Minibinder design against a Streptomyces EthD domain-containing protein

A tryptophan on a helix, with an arginine beside it, marked the binding site on this EthD domain-containing protein from Streptomyces. Every structure and outcome here was computed, and no binding was measured.

Target sequence: MSEGDLVGESLYVRFQGTRRSPRGHFPGIFALANGLAREGRLSAEQYRFWRAGNDWYDAHYTNPSHVDPTVYDRDLNPGAVAWFKTSAVRLIERVDGYLELLAAHDVDCERVESTDPGKIIYEDDEQVVVVPWQSDSPRGMVRQPNGPEETPPA

Starting binder: EEEEEEEDLLDEEEMHIYNRILIAVLDEVAAAGGGTPEGRARLTRRLLRRAMRRARARRRARR

The predicted pose of the binder on its target:
């Protein structure tokens, strides 16, 4: 579904937890899974899956910091987070294993979609990095292809 | 304080730098052997905070 943008993918997807971090943002799925590993909660089989999955994403998911080293600078771009483009099917489909891992440990993670997740500060074929709009939750979360999602007054 | 910095590390330097640092720390803790799962997790967090602090310093020096 790509109706809202004539020049490419305009619908973005992020998988994130349901509890805010101390900085006020919902942590992403990789941060949640990495947390399980850091806490020593993964079984040997889960650890092998997690490590192999992270290695796959490291090889196939462009690191924005290699293109723009300031993208995640906390002073310049506070709260910067990455969203997949919906066209990034191979990145998105591999998330299923991570969702199963999190579910096995009762860690809530939800799929959210937005046409306007924030100020885009980096973009490539598969993702955007945004500074979220000033709010308690991402704007445009309930998808409206041509609707009047006027969450930011602009 | 130090735990607050670790919470900041969870945010969004996510797949690339954080992954390699986390894996290296986990391998170091496993190689040390012994301890309880809780003790290993505490050591992992301590080592991770130090490694991330160093990595951030190196990135600032490159700007």
């Amino acid at each position: 579904m790509s109706e809202g943008d004539l020049v490419g993918e305009s619908l973005y997807v992020r998988f994130q937890g349901t509890r805010r971090s101390p900085r006020g943002h919902f942590p992403g799925i990789f941060a949640l899974a990495n947390g399980l590993a850091r806490e020593g909660r993964l079984s040997a089989e889960q650890y092998r899956f997690w490590r192999a999955g992270n290695d796959w994403y490291d090889a196939h998911y462009t690191n924005p910091s290699h293109v723009d080293p300031t993208v995640y600078d906390r002073d310049l771009n506070p709260g910067a987070v990455a969203w997949f483009k919906t066209s990034a099917v191979r990145l998105i489909e591999r998330v299923d294993g991570y969702l199963e891992l999190l579910a096995a440990h009762d860690v809530d993670c939800e799929r959210v979609e937005s046409t306007d997740p924030g100020k885009i500060i980096y973009e490539d074929d598969e993702q955007v990095v945004v500074v979220p709009w000033q709010s308690d939750s991402p704007r445009g979360m309930v998808r409206q292809p041509n609707g009047p999602e006027e969450t930011p007054p602009a | 304080e130090e735990e607050e910095e670790e919470e900041d590390l969870l945010d969004e330097e996510e797949m690339h730098i954080y992954n390699r640092i986390l894996i290296a720390v986990l391998d170091e803790v496993a190689a040390a052997g012994g301890g309880t799962p809780e003790g290993r997790a505490r050591l992992t967090r301590r080592l991770l905070r130090r490694a991330m602090r160093r990595a951030r310093a190196r990135r600032r020096a490159r700007r």

The 63-residue binder began with an acidic loop, followed by two helices. The first helix lay against target Trp50 and Arg51, and the second against target Arg38 and Glu39. A script made swaps in the incumbent, the best design so far, and each mutant was compared with it.

The mutant p.Arg56His ranked about level with the starting design, which remained the incumbent. Neither side chain at this second-helix position held a steady contact with the target.

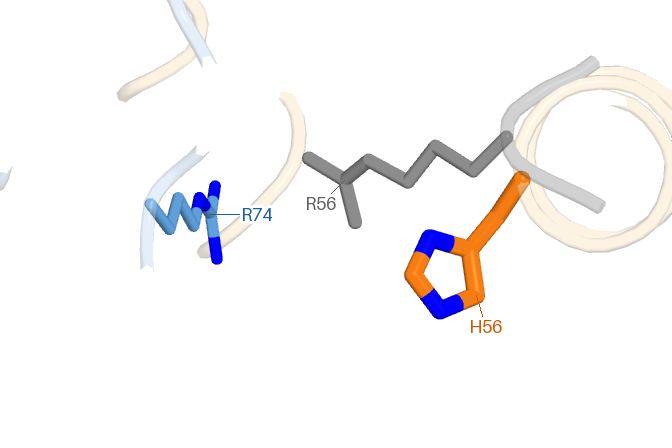
Binder p.Arg56His with target Arg74, showing the old side chain in gray, the new in orange and the target in blue. In every panel, a dashed line is a polar contact in that particular model; some don't hold up in repeat predictions, and the text doesn't count them.

With p.Leu10Ser + p.Asp11Glu + p.His16Tyr + p.Leu26Phe, predicted binding was weaker. Binder loop residues 10 and 11 had only grazed the target, but in the first helix His16 had hydrogen-bonded to target Asp58 and Leu26 had rested on target Trp50. Larger rings may have fitted poorly there, though the mutant could not be placed reliably.

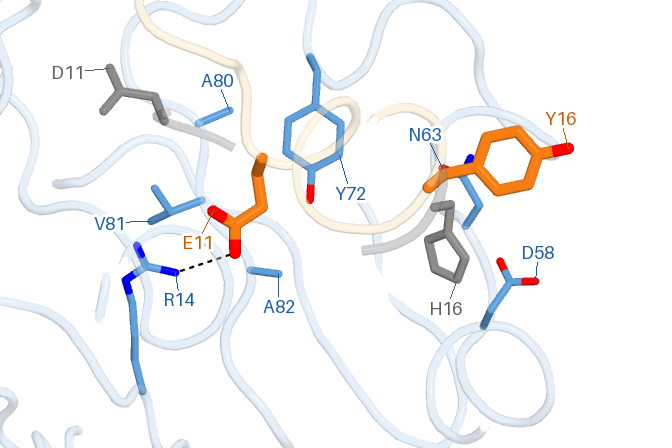
Binder p.His16Tyr and p.Asp11Glu with target Arg14, Asp58, Asn63 and Tyr72.

The loop swap p.Glu12Asp left predicted binding essentially unchanged and was not kept. The shorter acid retained the salt bridge to target Arg14 while losing touch with target Gly28 and Tyr72, so those contacts seemed dispensable.

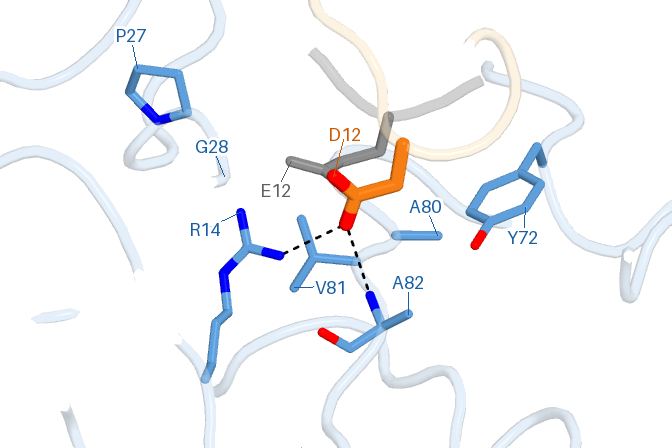
Binder p.Glu12Asp with target Arg14, Gly28 and Tyr72.

The loop mutant p.Leu10Glu + p.Met15Asp ranked higher and became the incumbent. Binder Met15 had lain against target Phe30 and Tyr61, whereas Asp15 hydrogen-bonded to target Ser65 and touched target Tyr72. Binder Glu10 only brushed the target. The pose shifted, and binder Glu13 and Glu14 paired with target Arg38 and Arg14, while binder Glu12 lost its salt bridge and His16 its hydrogen bond. The loop's acids may have been better arranged among the target's arginines, but neither swap was tested alone.

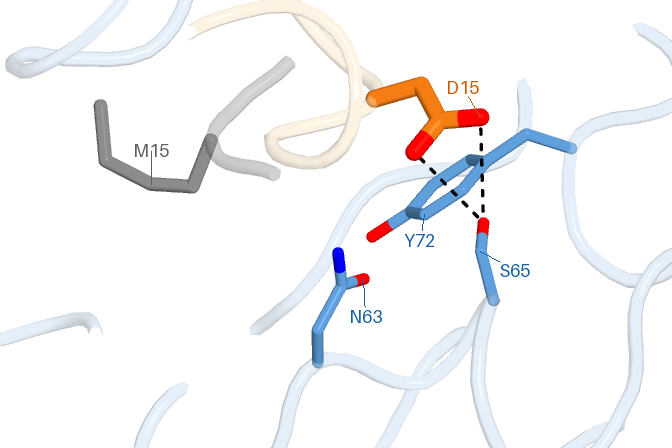
Binder p.Met15Asp with target Asn63, Ser65 and Tyr72, the old binder laid onto the new pose.

No clear change in rank followed p.Glu7Leu + p.Glu14Gln + p.Asn19Phe + p.Arg59His, and the incumbent stayed. The two loop swaps gave up salt bridges to target Arg23 and Arg14. In the helices, binder Phe19 settled against target Trp50, Asn54 and Asp55, and binder His59 against target Pro69. Added packing may have offset the lost charge pairs.

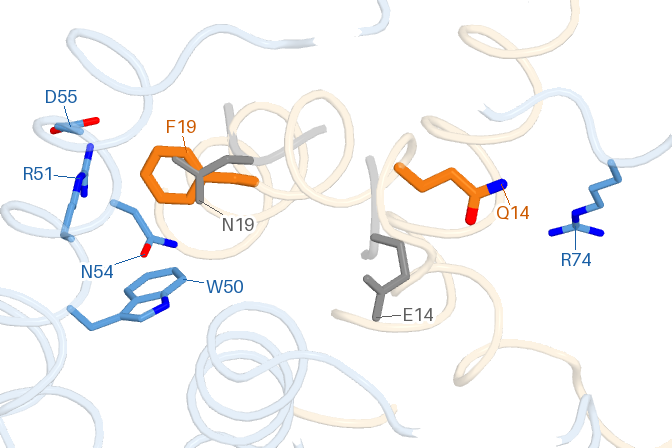
Binder p.Glu14Gln and p.Asn19Phe with target Trp50, Asn54, Asp55 and Arg74, the old binder laid onto the new pose.

The mutant p.Glu10Tyr also ranked about the same and was set aside. The new ring leaned on target Pro22, which the glutamate had only skimmed, but the pose moved and the loop lost salt bridges to target Arg74 and Arg38, a possible trade-off.

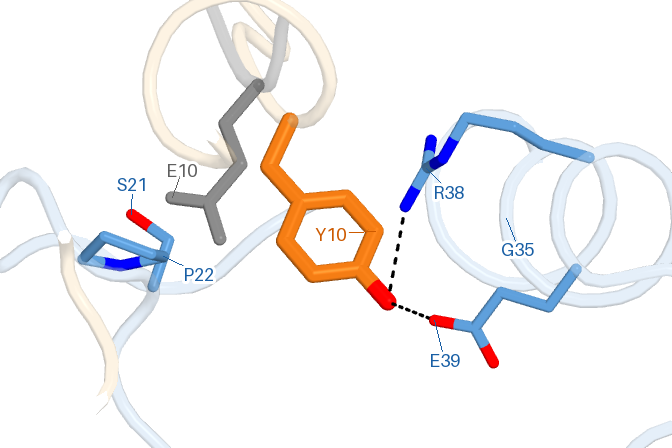
Binder p.Glu10Tyr with target Ser21, Pro22 and Arg38.

Predicted binding weakened with p.Glu14Val + p.Arg59Glu. Valine could replace neither binder Glu14's salt bridge to target Arg14 nor its hydrogen bond to the target Gly28 backbone, and other loop contacts vanished as the pose shifted. Binder position 59 stayed peripheral. The earlier Gln14 mutant had lost the same bridge without falling in rank, so that loss was probably not the whole explanation.

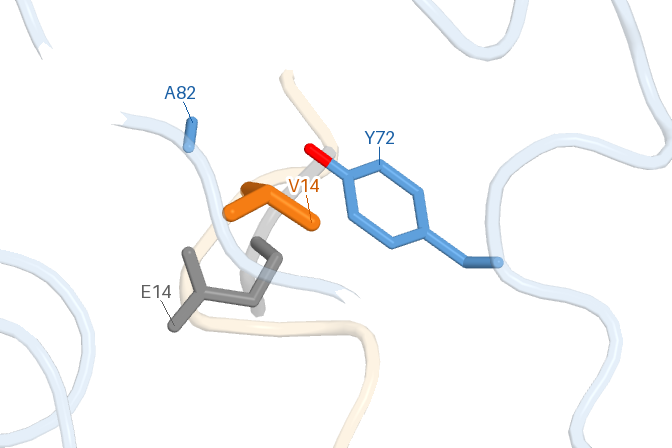
Binder p.Glu14Val with target Tyr72 and Ala82, the old binder laid onto the new pose.

The mutant p.Asp8Tyr + p.Leu26Phe + p.Asp27Glu + p.Ala41Ser ranked far lower. Binder Asp8 and Asp27 had formed salt bridges with target Arg74 and Arg51, Leu26 had fitted against target Ala37 and Trp50, and Ala41 against target Glu39. The mutant had no dependable pose. Phenylalanine at binder position 26 was again a suspect, though never tested alone.

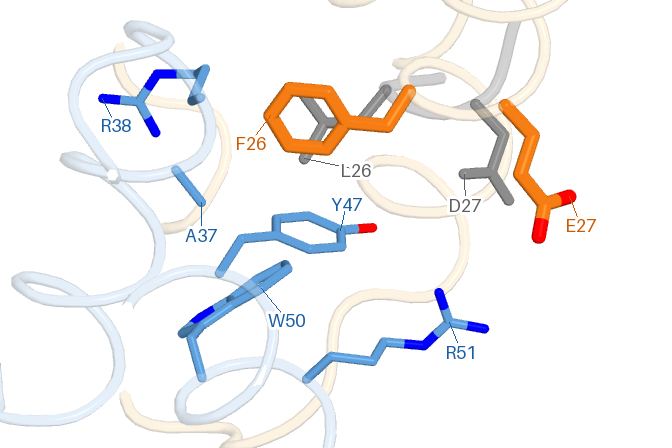
Binder p.Leu26Phe and p.Asp27Glu with target Ala37, Tyr47, Trp50 and Arg51.

With p.Ile23His, predicted binding was stronger, and this mutant became the incumbent. In the first helix, histidine kept the isoleucine's packing against target Trp50 and Arg51 and added hydrogen bonds to target Arg51 and Asn54. A flat ring with polar nitrogens appeared to suit this partly aromatic, partly polar patch. Binder Leu26 also reached target Tyr47, and binder Asp15 bonded to target Asn63.

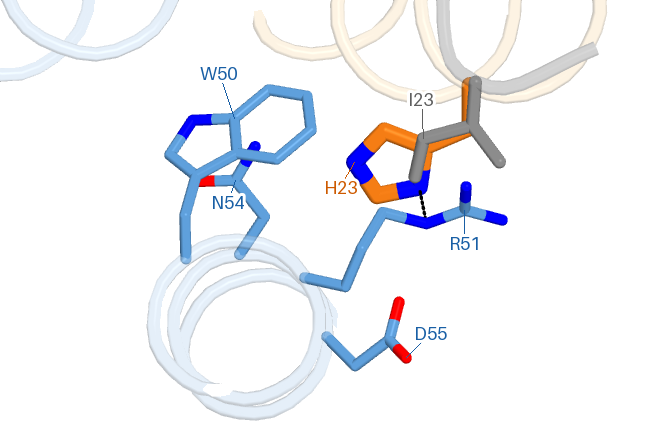
Binder p.Ile23His with target Trp50, Arg51 and Asn54.

The first-helix pair p.Arg20Ala + p.Leu26Ile made little difference to the rank and was not carried forward. Binder Ile26 touched target Ala37, Tyr47 and Trp50 just as leucine had. Alanine gave up binder Arg20's salt bridges to target Asp55 and Asp58, which therefore seemed inessential, although new contacts elsewhere may have compensated.

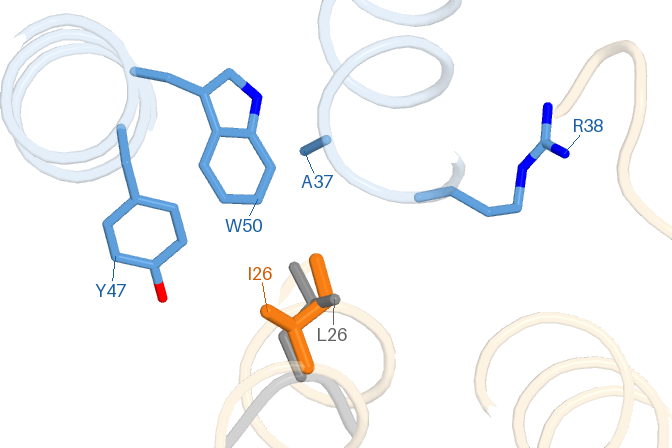
Binder p.Leu26Ile with target Ala37, Tyr47 and Trp50.

Predicted binding was much weaker for p.Glu14Leu + p.His23Lys + p.Leu26Ile + p.Thr44Tyr. Binder Leu14 could not pair with target Arg14, and binder Lys23 put a positive charge beside target Arg51 in place of hydrogen bonds. Binder Ile26, tolerated before, still touched target Trp50. Bulky binder Tyr44 met target Ala37 and Arg38, while the pose shifted and other second-helix contacts with target Arg38 and Glu39 disappeared. Repulsion and crowding were both plausible causes.

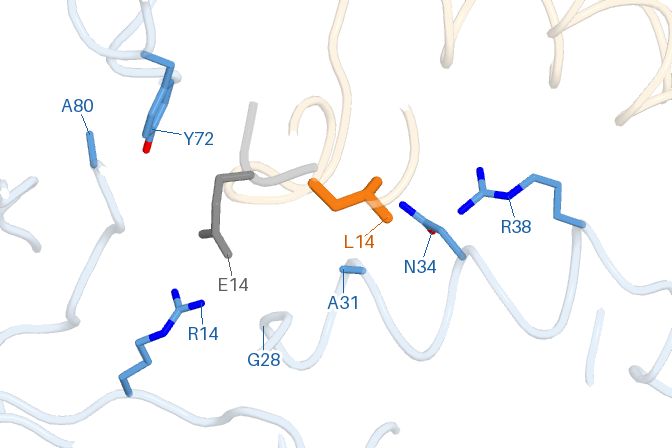
Binder p.Glu14Leu with target Arg14, Ala31 and Tyr72.

The single swap p.His23Gln ranked lower. Glutamine still lay against target Trp50 and hydrogen-bonded to target Arg51, but it did not engage target Asn54. Isoleucine had missed that residue too, suggesting that reaching it was part of histidine's advantage.

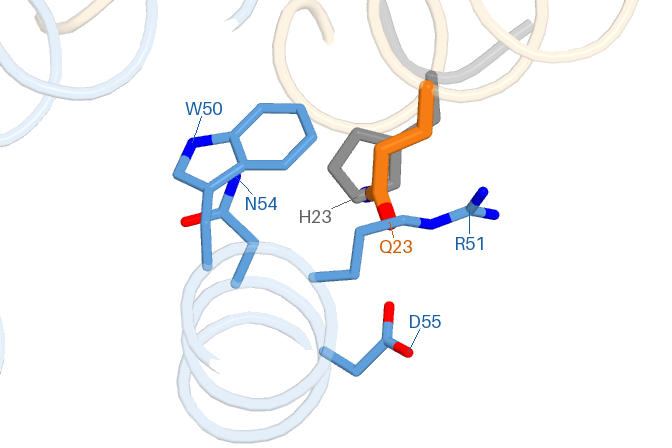
Binder p.His23Gln with target Trp50, Arg51 and Asn54.

A large drop in rank came with p.Asp8Asn + p.Leu9Ile + p.Glu13Thr + p.Tyr18Arg. Neutral binder Asn8 lost the salt bridge to target Arg74, and binder Arg18 lost the tyrosine's light touch on target Asn34 and Arg38. Binder positions 9 and 13 contributed little before or after, though binder Arg45 parted from target Glu39. Making the binder less negative near the target's arginines may have hurt, but the direct contacts explained little of so large a fall.

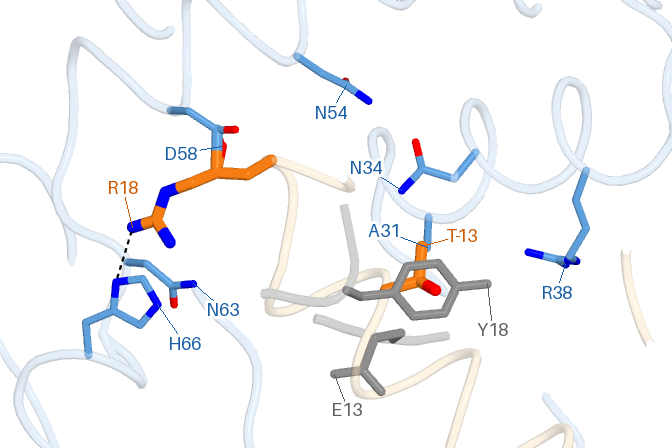
Binder p.Glu13Thr and p.Tyr18Arg with target Ala31, Asn34 and Arg38.

The first-helix mutant p.Asn19Lys + p.Leu22Tyr ranked far lower as well. The binder adopted a different pose, with Lys19 against target Asn54, Tyr57 and Asp58 instead of bonded to target Asn34. Binder Leu22 had nestled among target Asn34, Arg38 and Trp50, whereas tyrosine lay against target Tyr47 and Trp50. The ring may have been too large for the leucine's niche.

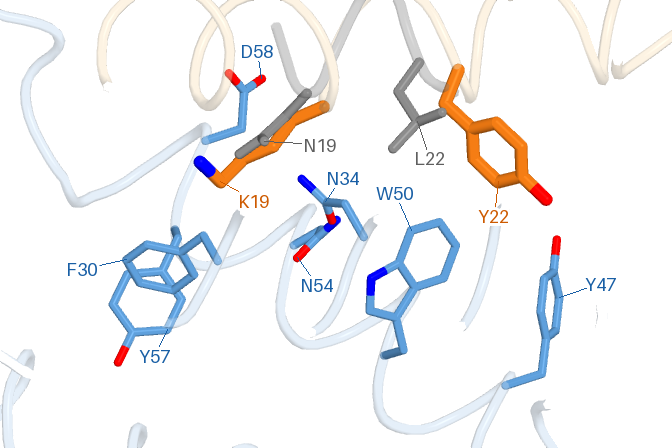
Binder p.Asn19Lys and p.Leu22Tyr with target Asn34, Tyr47, Trp50 and Asn54.

For p.Asp11Gly + p.Glu14Arg + p.Asp15Glu + p.His16Arg, predicted binding fell sharply. The swaps at binder positions 11 and 14 removed salt bridges to target Arg38 and Arg14, and the longer binder Glu15 lost the hydrogen bonds to target Asn63 and Ser65. Binder Arg14 did bond to the target Ala80 backbone, and binder Arg16 paired with target Asp58. These gains apparently could not offset a less acidic loop facing a basic surface.

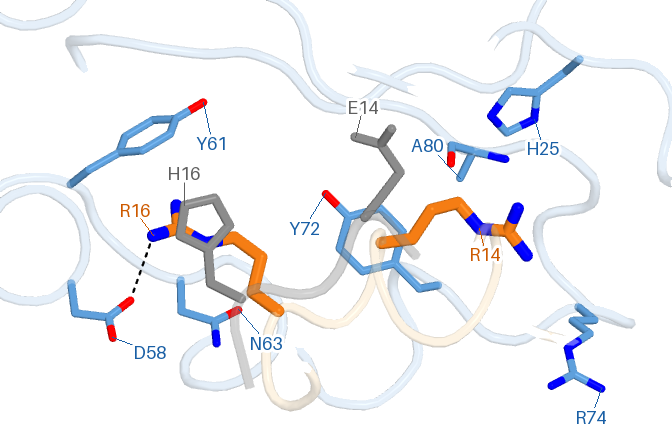
Binder p.Glu14Arg and p.His16Arg with target Asp58, Tyr72 and Ala80.

The mutant p.Leu9Trp + p.Asp11Ser + p.Asn19Met + p.Pro37Arg ranked higher and took over as the incumbent. Binder positions 9 and 37 had lacked steady contacts. Now Trp9 lay against target Arg38, and Arg37, in the second helix, hydrogen-bonded to the target Glu39 backbone despite the like charge of target Arg41 nearby. Binder Ser11 traded a salt bridge with target Arg38 for a bond to the target Ala80 backbone, and binder Met19 left target Asn34 to lie along target Asn54 and Asp58. The broader interface probably helped, but no one swap could be credited.

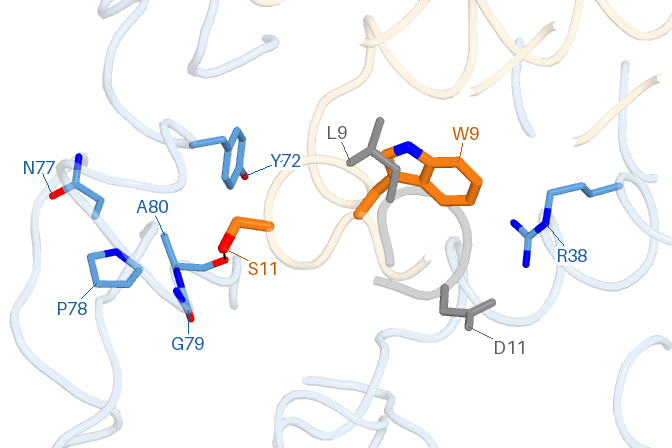
Binder p.Asp11Ser and p.Leu9Trp with target Arg38 and Ala80, the old binder laid onto the new pose.

Predicted binding was weaker with p.Arg37His. Histidine kept the bond to the target Glu39 backbone and the contact with target Gly40, and it avoided the like-charge pairing with target Arg41. Binder Ala41 did lose touch with target Glu39, but the contacts gave no clear reason for the decline.

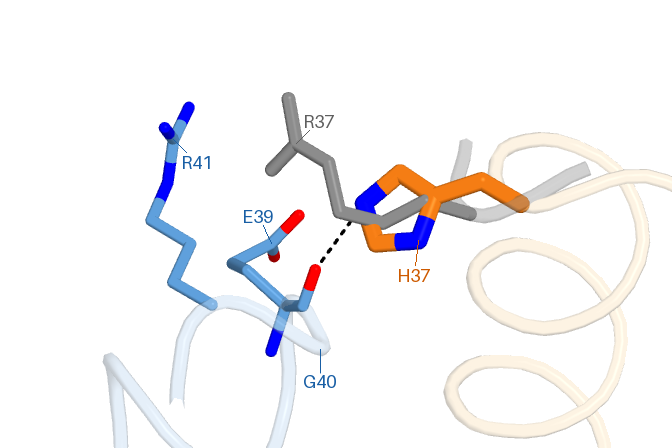
Binder p.Arg37His with target Glu39, Gly40 and Arg41.

The mutant p.Met19Ser + p.Arg37Glu + p.Ala41Ser + p.Arg59Thr ranked lower. Small binder Ser19 bonded to target Asn34 but gave up methionine's packing against target Asn54 and Asp58. Binder Glu37 made no lasting contact, Ser41 only grazed target Glu39, and position 59 remained marginal. Both helices seemed to have loosened their hold.

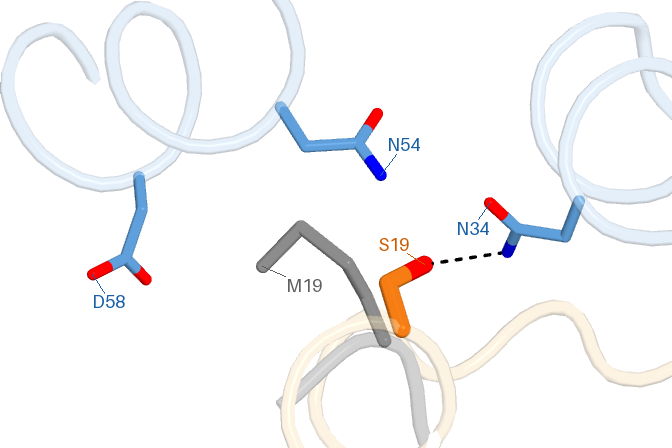
Binder p.Met19Ser with target Asn34, Asn54 and Asp58.

With the loop swaps p.Glu6Tyr + p.Glu10Gln + p.Glu12Asp + p.Glu13Met, predicted binding weakened. Previously free binder position 6 now met target Arg38, and binder Asp12 paired with target Arg74. However, binder Gln10 and Met13 forfeited salt bridges to target Arg23 and Arg38, and the lost negative charge may have outweighed the gains.

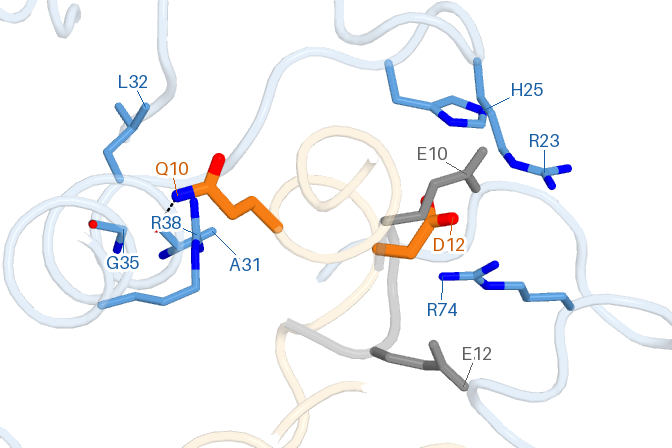
Binder p.Glu10Gln and p.Glu12Asp with target Arg23, Ala31 and Arg74, the old binder laid onto the new pose.

The best design overall carried p.Leu9Trp + p.Leu10Glu + p.Asp11Ser + p.Met15Asp + p.Asn19Met + p.Ile23His + p.Pro37Arg. It ranked far higher than the start, and its interface was predicted with confidence.

Final binder: EEEEEEEDWESEEEDHIYMRILHAVLDEVAAAGGGTREGRARLTRRLLRRAMRRARARRRARR

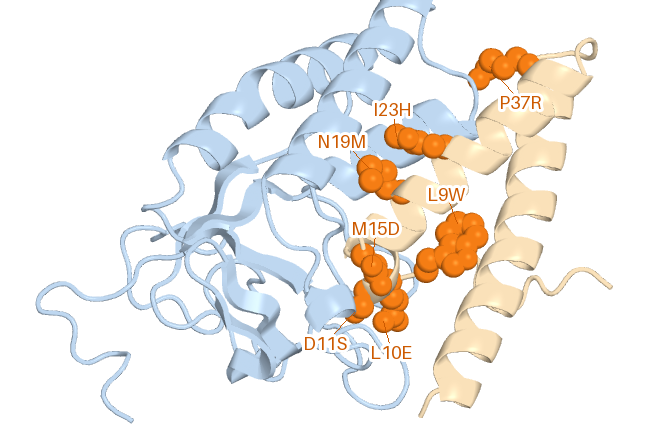
The final complex, with the target in pale blue, the binder in pale orange and side chains that differ from the start as orange spheres.

The predictions favored a first helix fitted closely around target Trp50. The clearest preference was histidine at binder position 23, bonding to target Arg51 and Asn54. The best design flanked it with aliphatic Leu22 and Leu26 (isoleucine was tolerated at 26), Met19 along target Asn54, and Asp27 paired with target Arg51. In the binder's second helix, arginine was preferred to histidine at 37, while Ala41, Thr44, Arg45 and Leu48 covered target Arg38 and Glu39.

The predictions also favored an acidic binder loop, with Glu10, Glu13 and Glu14 facing target Arg23, Arg38 and Arg14, and short Asp15 bonding to target Asn63 and Ser65. Binder Trp9 and Ser11 added packing and a backbone hydrogen bond. The features to avoid, inferred from mutants with several swaps, were aromatic rings at binder positions 22 and 26, lysine at 23, and a broad loss of the loop's negative charge.